A binder for this site faces a problem of mixed chemistry. The target, PTS sugar transporter subunit IIA from Vibrio, presents strands bearing aliphatic and aromatic side chains, with polar and charged groups close by. A helical binder must cover the oily surface while accommodating neighbors that are costly to strip of water.

Target sequence: MMGEYQTKQGVLVEIFQGQVRIAMGGLVVTDKVENIHAITINALDGSSSFYLAVDDSNALLFVEDLAELEAVAQVLGIEVEKG

Starting design, an 89-residue minibinder: MSEKEEKFEKKAMQIFAAVVILFAESDPKKVKKKIDKLRETARELKKEYGGEIDFDEILDILDDLENNPENREKDLLALLEFAMELIAQ

Structure prediction before any mutation:
């Protein structure tokens, strides 16, 4: 399976045969798709934040909104997790 | 940006990412592994940068998280708040 998504911030997320590549500025992070997490966190003040997280490298991509997080999660074939 | 500032930013982002990942992690062994890594990183930052930032606070929260799982949500939100302040430095 092959897919890609470019965020509003210009970050390219690619998947090929279960390997995910994220180009974050001058840094390229790769991991197996099972180690990628799409996460929503609701703060005590009622605000929400959205992340694509890479477990093995402790790397984090800030995502602007839920719709974008859901779109990248769909490309990766993963579910959005509620923290 | 100096080499020292780059190191701080990398470790701060590593803390922030590990805390975010912990929100989604349910396996107790993986939780403990992340807690141990967070302790190691916090101690390194305390040693090199421990002036105005209270790294003992994060170490205390990590101890509570490990020993009192009923406090998980409270502890993770506190860690997230600390981590956000850390990356804002």
């Amino acid at each position: 399976m092959m897919g890609e998504y470019q965020t509003k911030q210009g970050v390219l997320v690619e998947i090929f045969q279960g390997q995910v590549r994220i180009a974050m500025g001058g840094l390229v992070v790769t991991d197996k798709v099972e180690n990628i997490h799409a996460i929503t966190i609701n703060a005590l003040d009622g605000s929400s934040s959205f992340y694509l997280a890479v477990d093995d490298s402790n790397a984090l991509l800030f995502v602007e909104d839920l719709a974008e997080l859901e779109a990248v999660a769909q490309v990766l074939g993963i579910e959005v997790e509620k923290g | 940006m100096s080499e020292k500032e780059e190191k701080f930013e990398k470790k701060a982002m590593q803390i922030f990412a590990a805390v975010v990942i912990l929100f989604a992690e349910s396996d107790p062994k993986k939780v403990k592994k992340k807690i141990d890594k967070l302790r190691e990183t916090a101690r390194e930052l305390k040693k090199e940068y421990g002036g105005e930032i209270d790294f003992d606070e994060i170490l205390d929260i990590l101890d509570d998280l490990e020993n009192n799982p009923e406090n998980r949500e409270k502890d993770l939100l506190a860690l997230l708040e600390f981590a956000m302040e850390l990356i804002a430095q």

All structures and outcomes here are computational predictions, not measurements, and only experiments could confirm them. Each round makes one or more substitutions in the incumbent, the best design so far, and compares the result with it.

## Round 1: F23I

Can isoleucine stand in for Phe23 in the binder's first helix? F23I is strongly disfavored by the calculation. The phenylalanine lies against the target's Ile41 and Gly83, whereas the variant cannot be placed on the target with confidence. Isoleucine branches close to the backbone and may fit awkwardly at this helical position, though without a reliable structure that is only an inference. The starting design remains the incumbent.

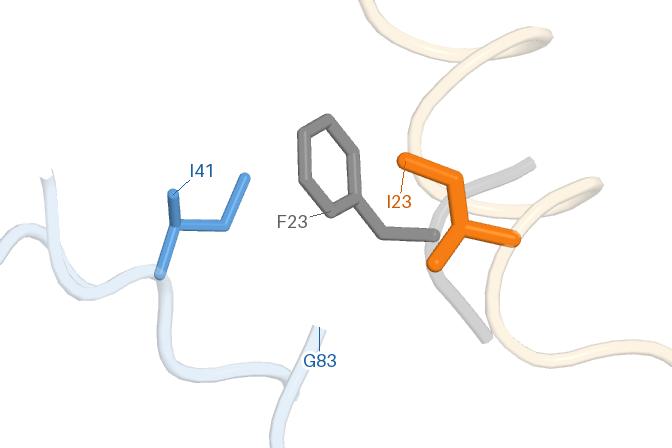
F23I near target Ile41 and Gly83, with the old side chain in gray, the new one in orange and target residues in blue. Dashes in these pictures mark polar contacts in a single prediction; the discussion ignores those that don't recur across predictions.

## Round 2: L77H

What happens when Leu77, in the binder's fourth helix, becomes histidine? The predicted effect of L77H is large and positive. Leucine only grazes the target's Asn42 and Leu44, while histidine settles against Leu44. A flat, partly polar ring plausibly suits this loop residue, covering some of its hydrocarbon while tolerating water. The gain comes even though binder Leu80 loses contact with target Ile41. L77H is carried forward.

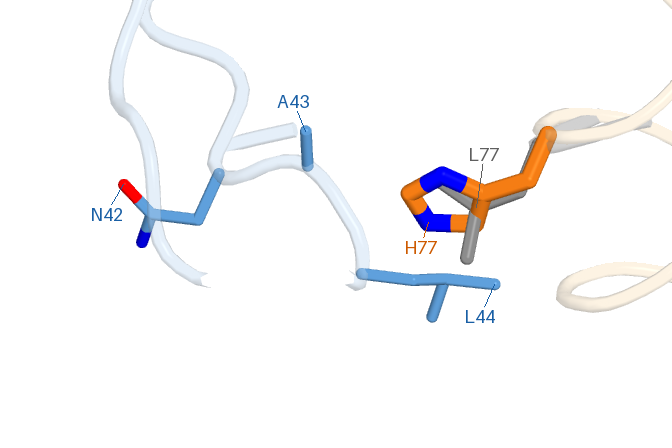
L77H beside target Asn42, Ala43 and Leu44.

## Round 3: A24V

How does valine compare with Ala24 in the binder's first helix? A24V is favored by the calculation. Both side chains touch the target's Ile39 and Glu81, so no new partner accounts for the result. Valine's extra methyl groups probably fill the existing space more completely, particularly against the nonpolar Ile39. The incumbent now carries L77H and A24V.

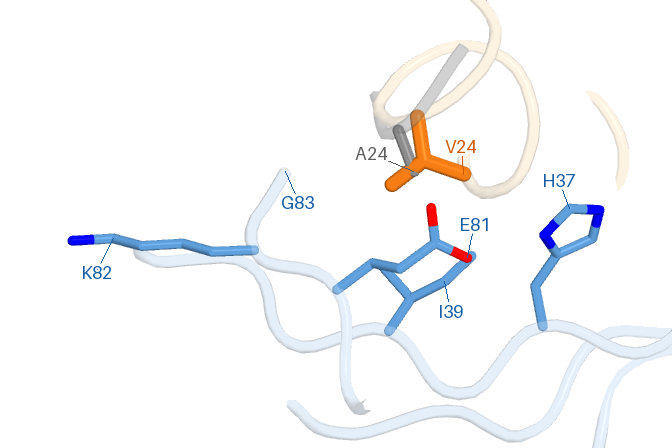
A24V among target His37, Ile39, Glu81, Lys82 and Gly83.

## Round 4: E57K

Does reversing a charge in the binder's third helix matter? The predicted effect of E57K is neutral. Neither Glu57 nor the lysine replacing it keeps any lasting contact with the target, so the charge presumably sits too far from a partner to count. The substitution is not kept.

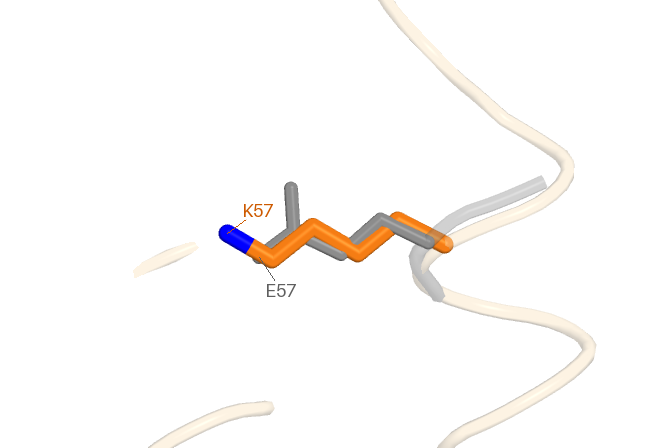
E57K, with no target residue near enough to be drawn.

## Round 5: A18I, F23L and E25F

What do A18I, F23L and E25F do together? Their predicted effect is strongly negative. In the binder, Ile18 presses on target Asn58, which alanine only brushed, and Leu23 keeps target Gly83 but gives up Ile41. The loop residue Phe25 lies against target His37 and Asp55, replacing a glutamate whose negative charge sat near that of Asp55. Binder Val24 also reaches His37.

Meanwhile the binder's Phe16, Ala17 and Val20 lose the target's Phe62, Asn58 and Tyr51, respectively. The added bulk may shift the helix off its central contacts, but no single substitution can be blamed. All three are dropped.

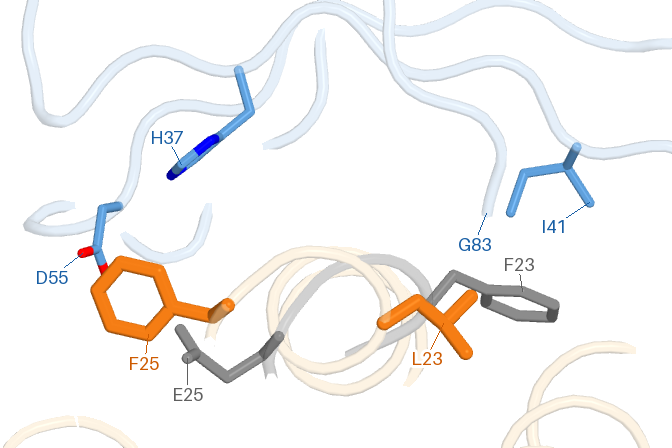
F23L and E25F with target His37, Ile41, Asp55 and Gly83.

## Round 6: V24K

How does lysine fare at binder position 24, close to the target's Glu81? The calculation disfavors V24K by a wide margin. Lysine retains valine's contacts with target Ile39 and Glu81 and also touches and hydrogen-bonds to His37, but no salt bridge appears. Confining a long, charged side chain beside Ile39 probably costs more than the hydrogen bond returns. Val24 stays.

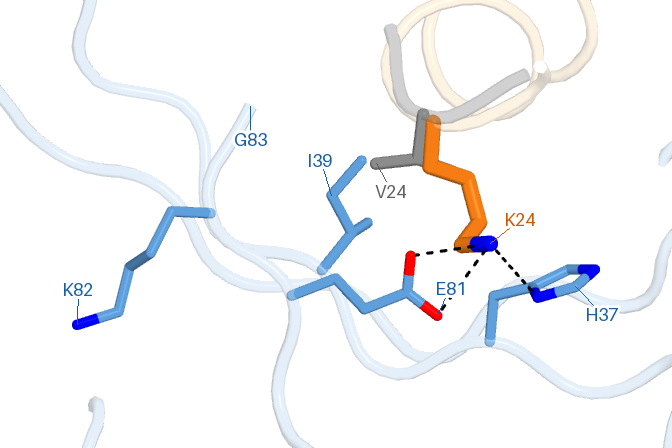
V24K among target His37, Ile39, Glu81, Lys82 and Gly83.

## Round 7: K7Y

What does a tyrosine do in place of Lys7, early in the binder's first helix? The calculation is indifferent to K7Y. This position does not engage the target consistently with either side chain, so the ring apparently has nothing there to cover. The incumbent is unchanged.

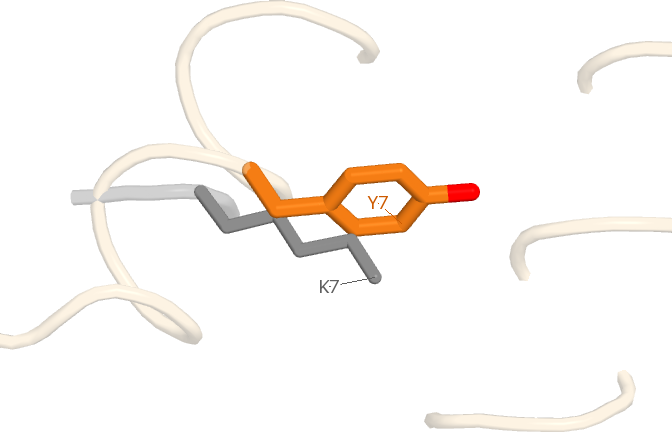
K7Y, with no target residue within drawing range.

## Round 8: K34F

Can phenylalanine take over from Lys34 in the binder's second helix? K34F is disfavored by the calculation. Lysine forms a salt bridge with target Asp55 and hydrogen-bonds to both that residue's backbone and Asn58. Phenylalanine can make none of these bonds and only skims the two residues, which likely explains the setback.

Binder Lys37 steps in to touch and hydrogen-bond to Asn58, and binder Glu25 no longer sits near Asp55, but this is not enough. The binder's Ala17 and Ile21 also lose target Leu60 and Asp55, respectively. Lys34 is retained.

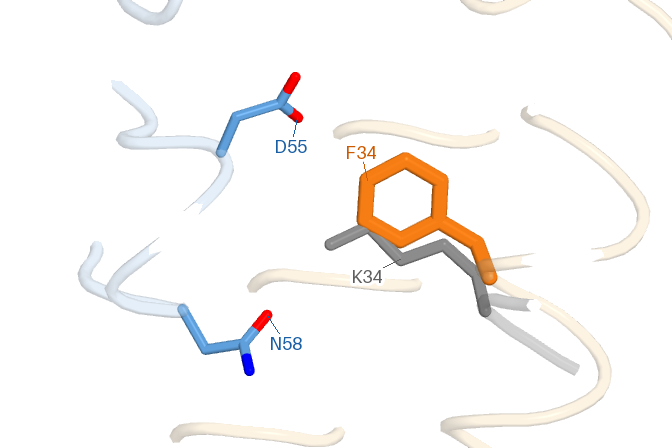
K34F next to target Asp55 and Asn58.

## Round 9: Q14L

What follows when Gln14, in the binder's first helix, becomes leucine? Q14L has no appreciable predicted effect. Leucine makes fuller contact with target Asn58 than the glutamine's glancing touch, but hydrocarbon laid against a polar amide probably earns little. The incumbent keeps Gln14.

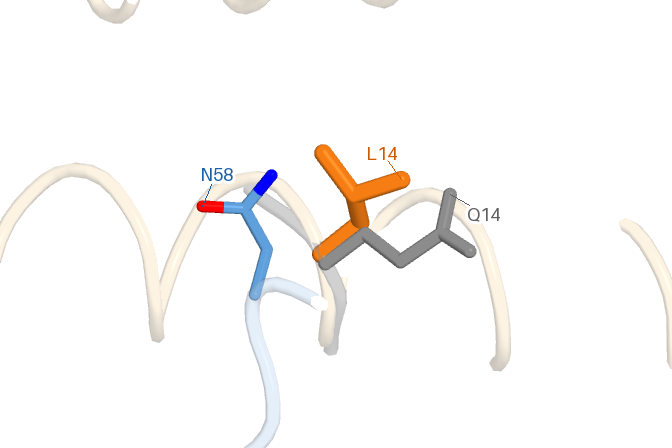
Q14L alongside target Asn58.

## Round 10: A17I

How does isoleucine compare with Ala17, midway along the binder's first helix? A17I is neither favored nor disfavored by the calculation. It meets the same target residues as alanine: Asn58, Ala59 and Leu60. Elsewhere, binder Met13 loses target Phe62, and binder Lys34 loses its hydrogen bonds to Asn58 and the Asp55 backbone, while keeping the salt bridge. Any benefit from added bulk may be offset by these losses. Ala17 stays.

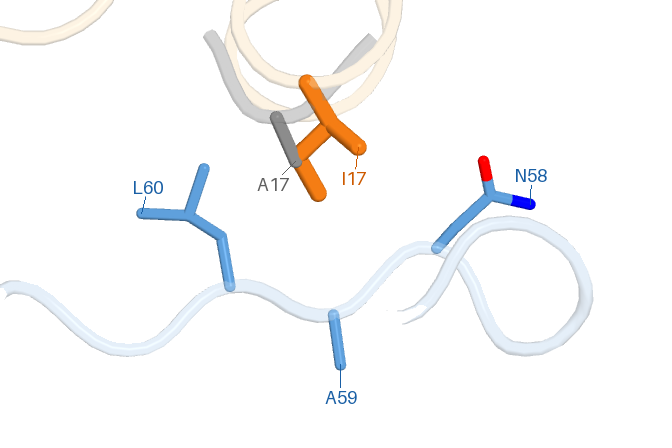
A17I against target Asn58, Ala59 and Leu60.

## Round 11: M13S

What if Met13, in the binder's first helix, shrinks to serine? The predicted effect of M13S is negligible. Methionine rests on target Phe62, whereas serine leaves that ring and only brushes Asn58. The methionine contact seems dispensable here, perhaps because binder Phe16 also covers Phe62. With nothing gained, the incumbent stands.

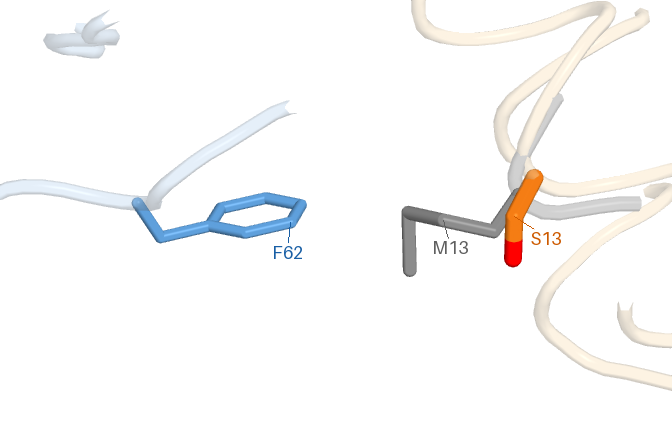
M13S near target Phe62.

## Round 12: V20D

What does aspartate do in place of Val20 in the binder's first helix? The predicted effect of V20D is severely negative. Valine nestles among the target's Ile39, Ile41, Tyr51 and Leu60, while the variant yields no trustworthy bound arrangement. Aspartate is similar in size, but burying its charge in this largely nonpolar patch would mean shedding water with no positive partner to compensate. That is the likely cause, and Val20 is retained.

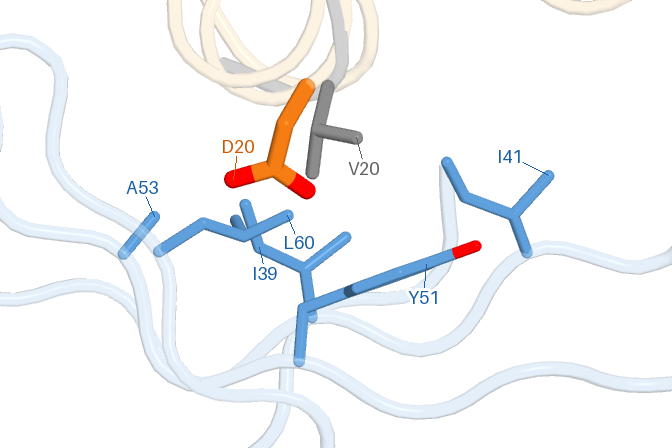
V20D, with the variant laid onto the earlier design's pose, among target Ile39, Ile41, Tyr51, Ala53 and Leu60.

## Round 13: F16M, A17I and F23A

How does the binder's first helix respond to F16M, A17I and F23A at once? The combination is heavily disfavored by the calculation. Met16 keeps the phenylalanine's contacts with target Tyr51, Leu60 and Phe62, and Ile17 keeps Asn58, Ala59 and Leu60. Ala23 holds target Ile41 but no longer reaches Gly83.

Around them, the binder's Ile21, Val24 and Met84 pick up target His37, Lys82 and Phe62, respectively. Binder Met13 loses target Phe62, binder Val20 loses Leu60, and binder Glu25 moves away from Asp55. This suggests a reseated helix that fits less well. A17I was neutral alone, but the responsibility within this combination cannot be divided. None is kept.

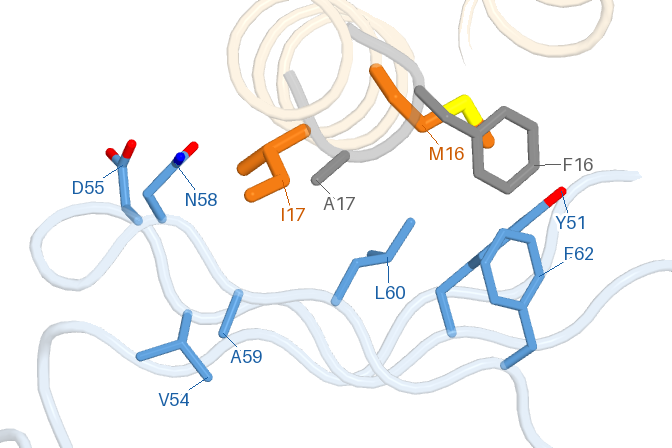
A17I and F16M with target residues including Tyr51, Asn58, Ala59, Leu60 and Phe62.

## Round 14: F23N

What happens with a small polar side chain at binder position 23? F23N comes out even in the calculation. Asparagine keeps target Gly83 and lets go of Ile41, while binder Val24 gains target His37. Neither an aromatic ring nor a hydrophobic side chain appears essential here, so round 1 more plausibly reflects isoleucine's shape, although it was tested in an earlier design. Phe23 remains in the incumbent.

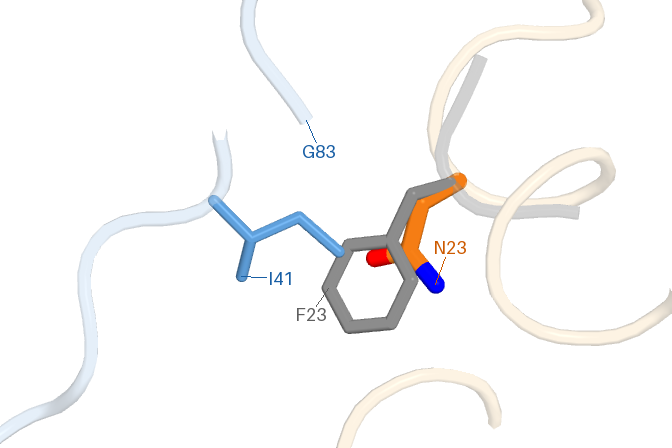
F23N beside target Ile41 and Gly83.

## Round 15: F23M

And how does flexible methionine fare at the same position? The predicted effect of F23M is essentially nil. Like asparagine, it touches target Gly83 but not Ile41, and binder Val24 again reaches target His37. Binder His77 also loses target Leu44, with no net penalty that the contacts can explain. Methionine and asparagine both lack isoleucine's branch next to the backbone, which may be why they are tolerated. The incumbent is unchanged.

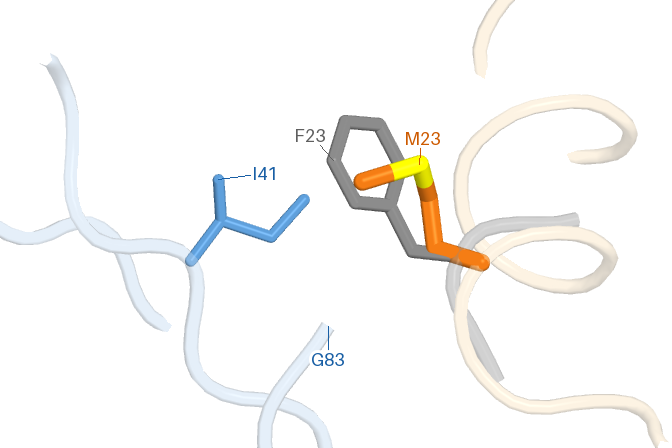
F23M beside target Ile41 and Gly83.

## Round 16: E6Q, K7Y and F16L

What comes of combining E6Q, K7Y and F16L in the binder's first helix? The predicted effect is positive. Positions 6 and 7 stay clear of the target before and after. Leu16 retains the phenylalanine's contacts with target Leu60 and Phe62 but gives up Tyr51.

As the only substitution at the interface, F16L is a tempting explanation, since a smaller side chain might seat more comfortably. Yet although K7Y was neutral alone, neither E6Q nor F16L has been isolated, so the credit belongs to the set. All three join the incumbent.

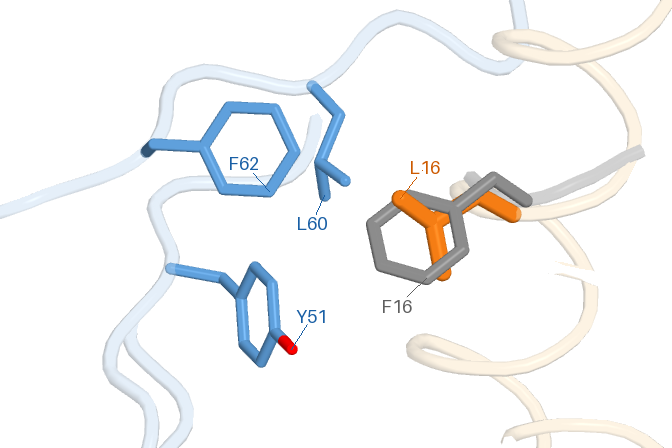
F16L with target Tyr51, Leu60 and Phe62.

## Round 17: H77K

Can lysine do the work of the binder's His77? The calculation disfavors H77K. Lysine still lies against target Leu44, and binder Leu80 regains target Ile41, so the contacts alone do not explain the decline. With both leucine and lysine faring worse than histidine, its compact ring may simply match this loop better than either aliphatic chain. His77 stays.

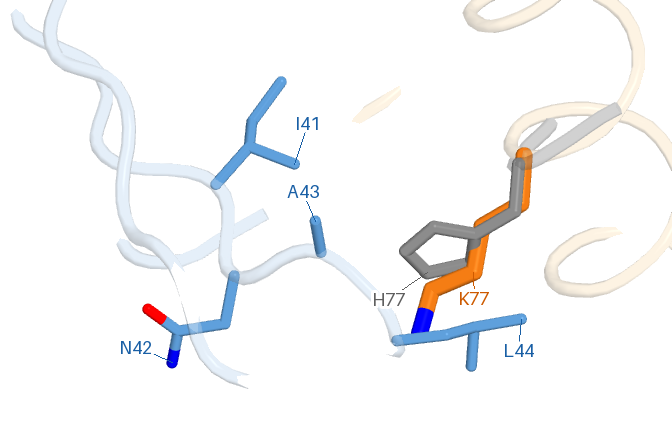
H77K near target Ile41, Asn42, Ala43 and Leu44.

## Round 18: I21Y

What happens when Ile21, in the binder's first helix, becomes tyrosine? I21Y has a large negative predicted effect. Isoleucine sits against target Ala53 and Asp55. Tyrosine trades Ala53 for His37 and hydrogen-bonds to Asp55, and binder Glu25 no longer lies near that like charge. These changes sound attractive, but the ring is probably too large for the space over Ala53 and sacrifices a snug nonpolar fit. Ile21 is retained.

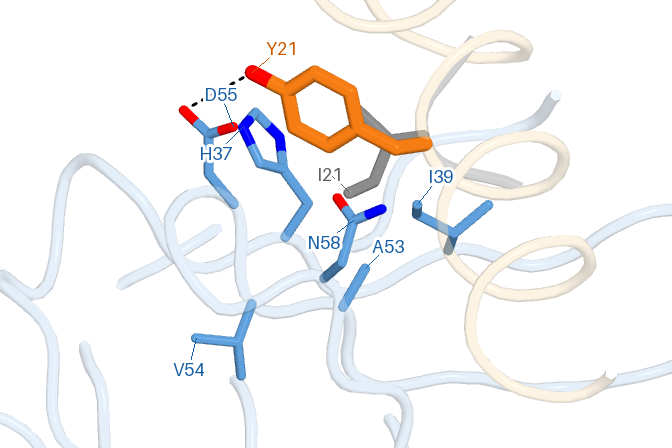
I21Y with target residues including His37, Ala53 and Asp55.

## Round 19: L16I

Are leucine and its isomer interchangeable at binder position 16? L16I is disfavored by the calculation. Leucine spans target Leu60 and Phe62, whereas isoleucine reaches only Leu60. The binder's Leu80 and Met84 gain target Ile41 and Phe62, respectively, without making up the difference. Branching nearer the backbone probably denies isoleucine the reach that leucine, phenylalanine and methionine all show here. Leu16 stays.

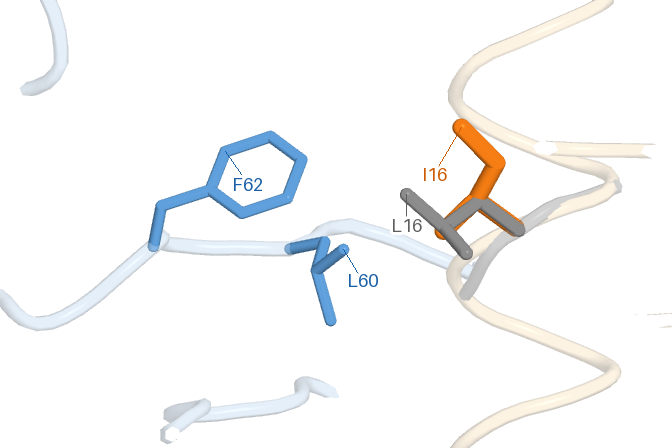
L16I beside target Leu60 and Phe62.

## The final design

The best design overall is the incumbent from round 16, carrying E6Q, K7Y, F16L, A24V and L77H. The calculation strongly favors it over the starting design and models its interface with confidence.

Final sequence: MSEKEQYFEKKAMQILAAVVILFVESDPKKVKKKIDKLRETARELKKEYGGEIDFDEILDILDDLENNPENREKDLHALLEFAMELIAQ

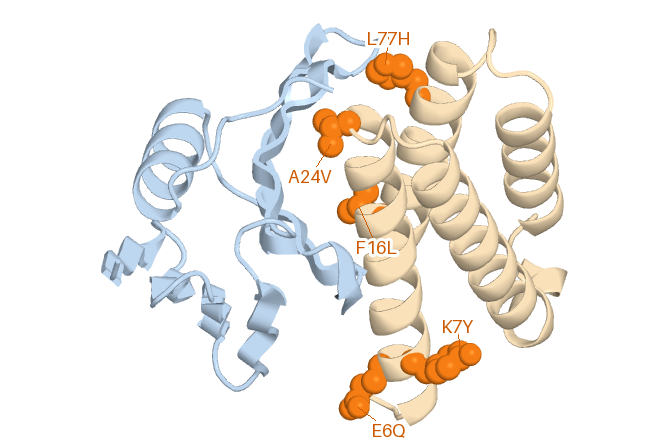
The whole final complex, with the target in pale blue, the binder in pale orange and side chains that differ from the start as orange spheres.

## What this target wants

The predictions favor a helix that lays modestly sized nonpolar side chains across the target's strands. Binder Val20 sits at the center, among target Ile39, Ile41, Tyr51 and Leu60. Around it, the binder is well served by Val24 against target Ile39, Ile21 over Ala53, and a side chain at position 16, such as leucine, that reaches both Leu60 and Phe62. At the edges, the predictions favor binder Lys34 pairing with target Asp55 and binder His77 beside the Leu44 loop.

Binder positions 7, 13, 14, 17 and 57 accept the single substitutions tried with little predicted effect, and position 23 tolerates asparagine or methionine. The calculations argue against charge at binder positions 20 and 24, tyrosine at 21, isoleucine at 16 or 23, and a nonpolar ring in place of Lys34. On this surface, they favor preserving a close nonpolar fit over disturbing it for an extra contact or hydrogen bond.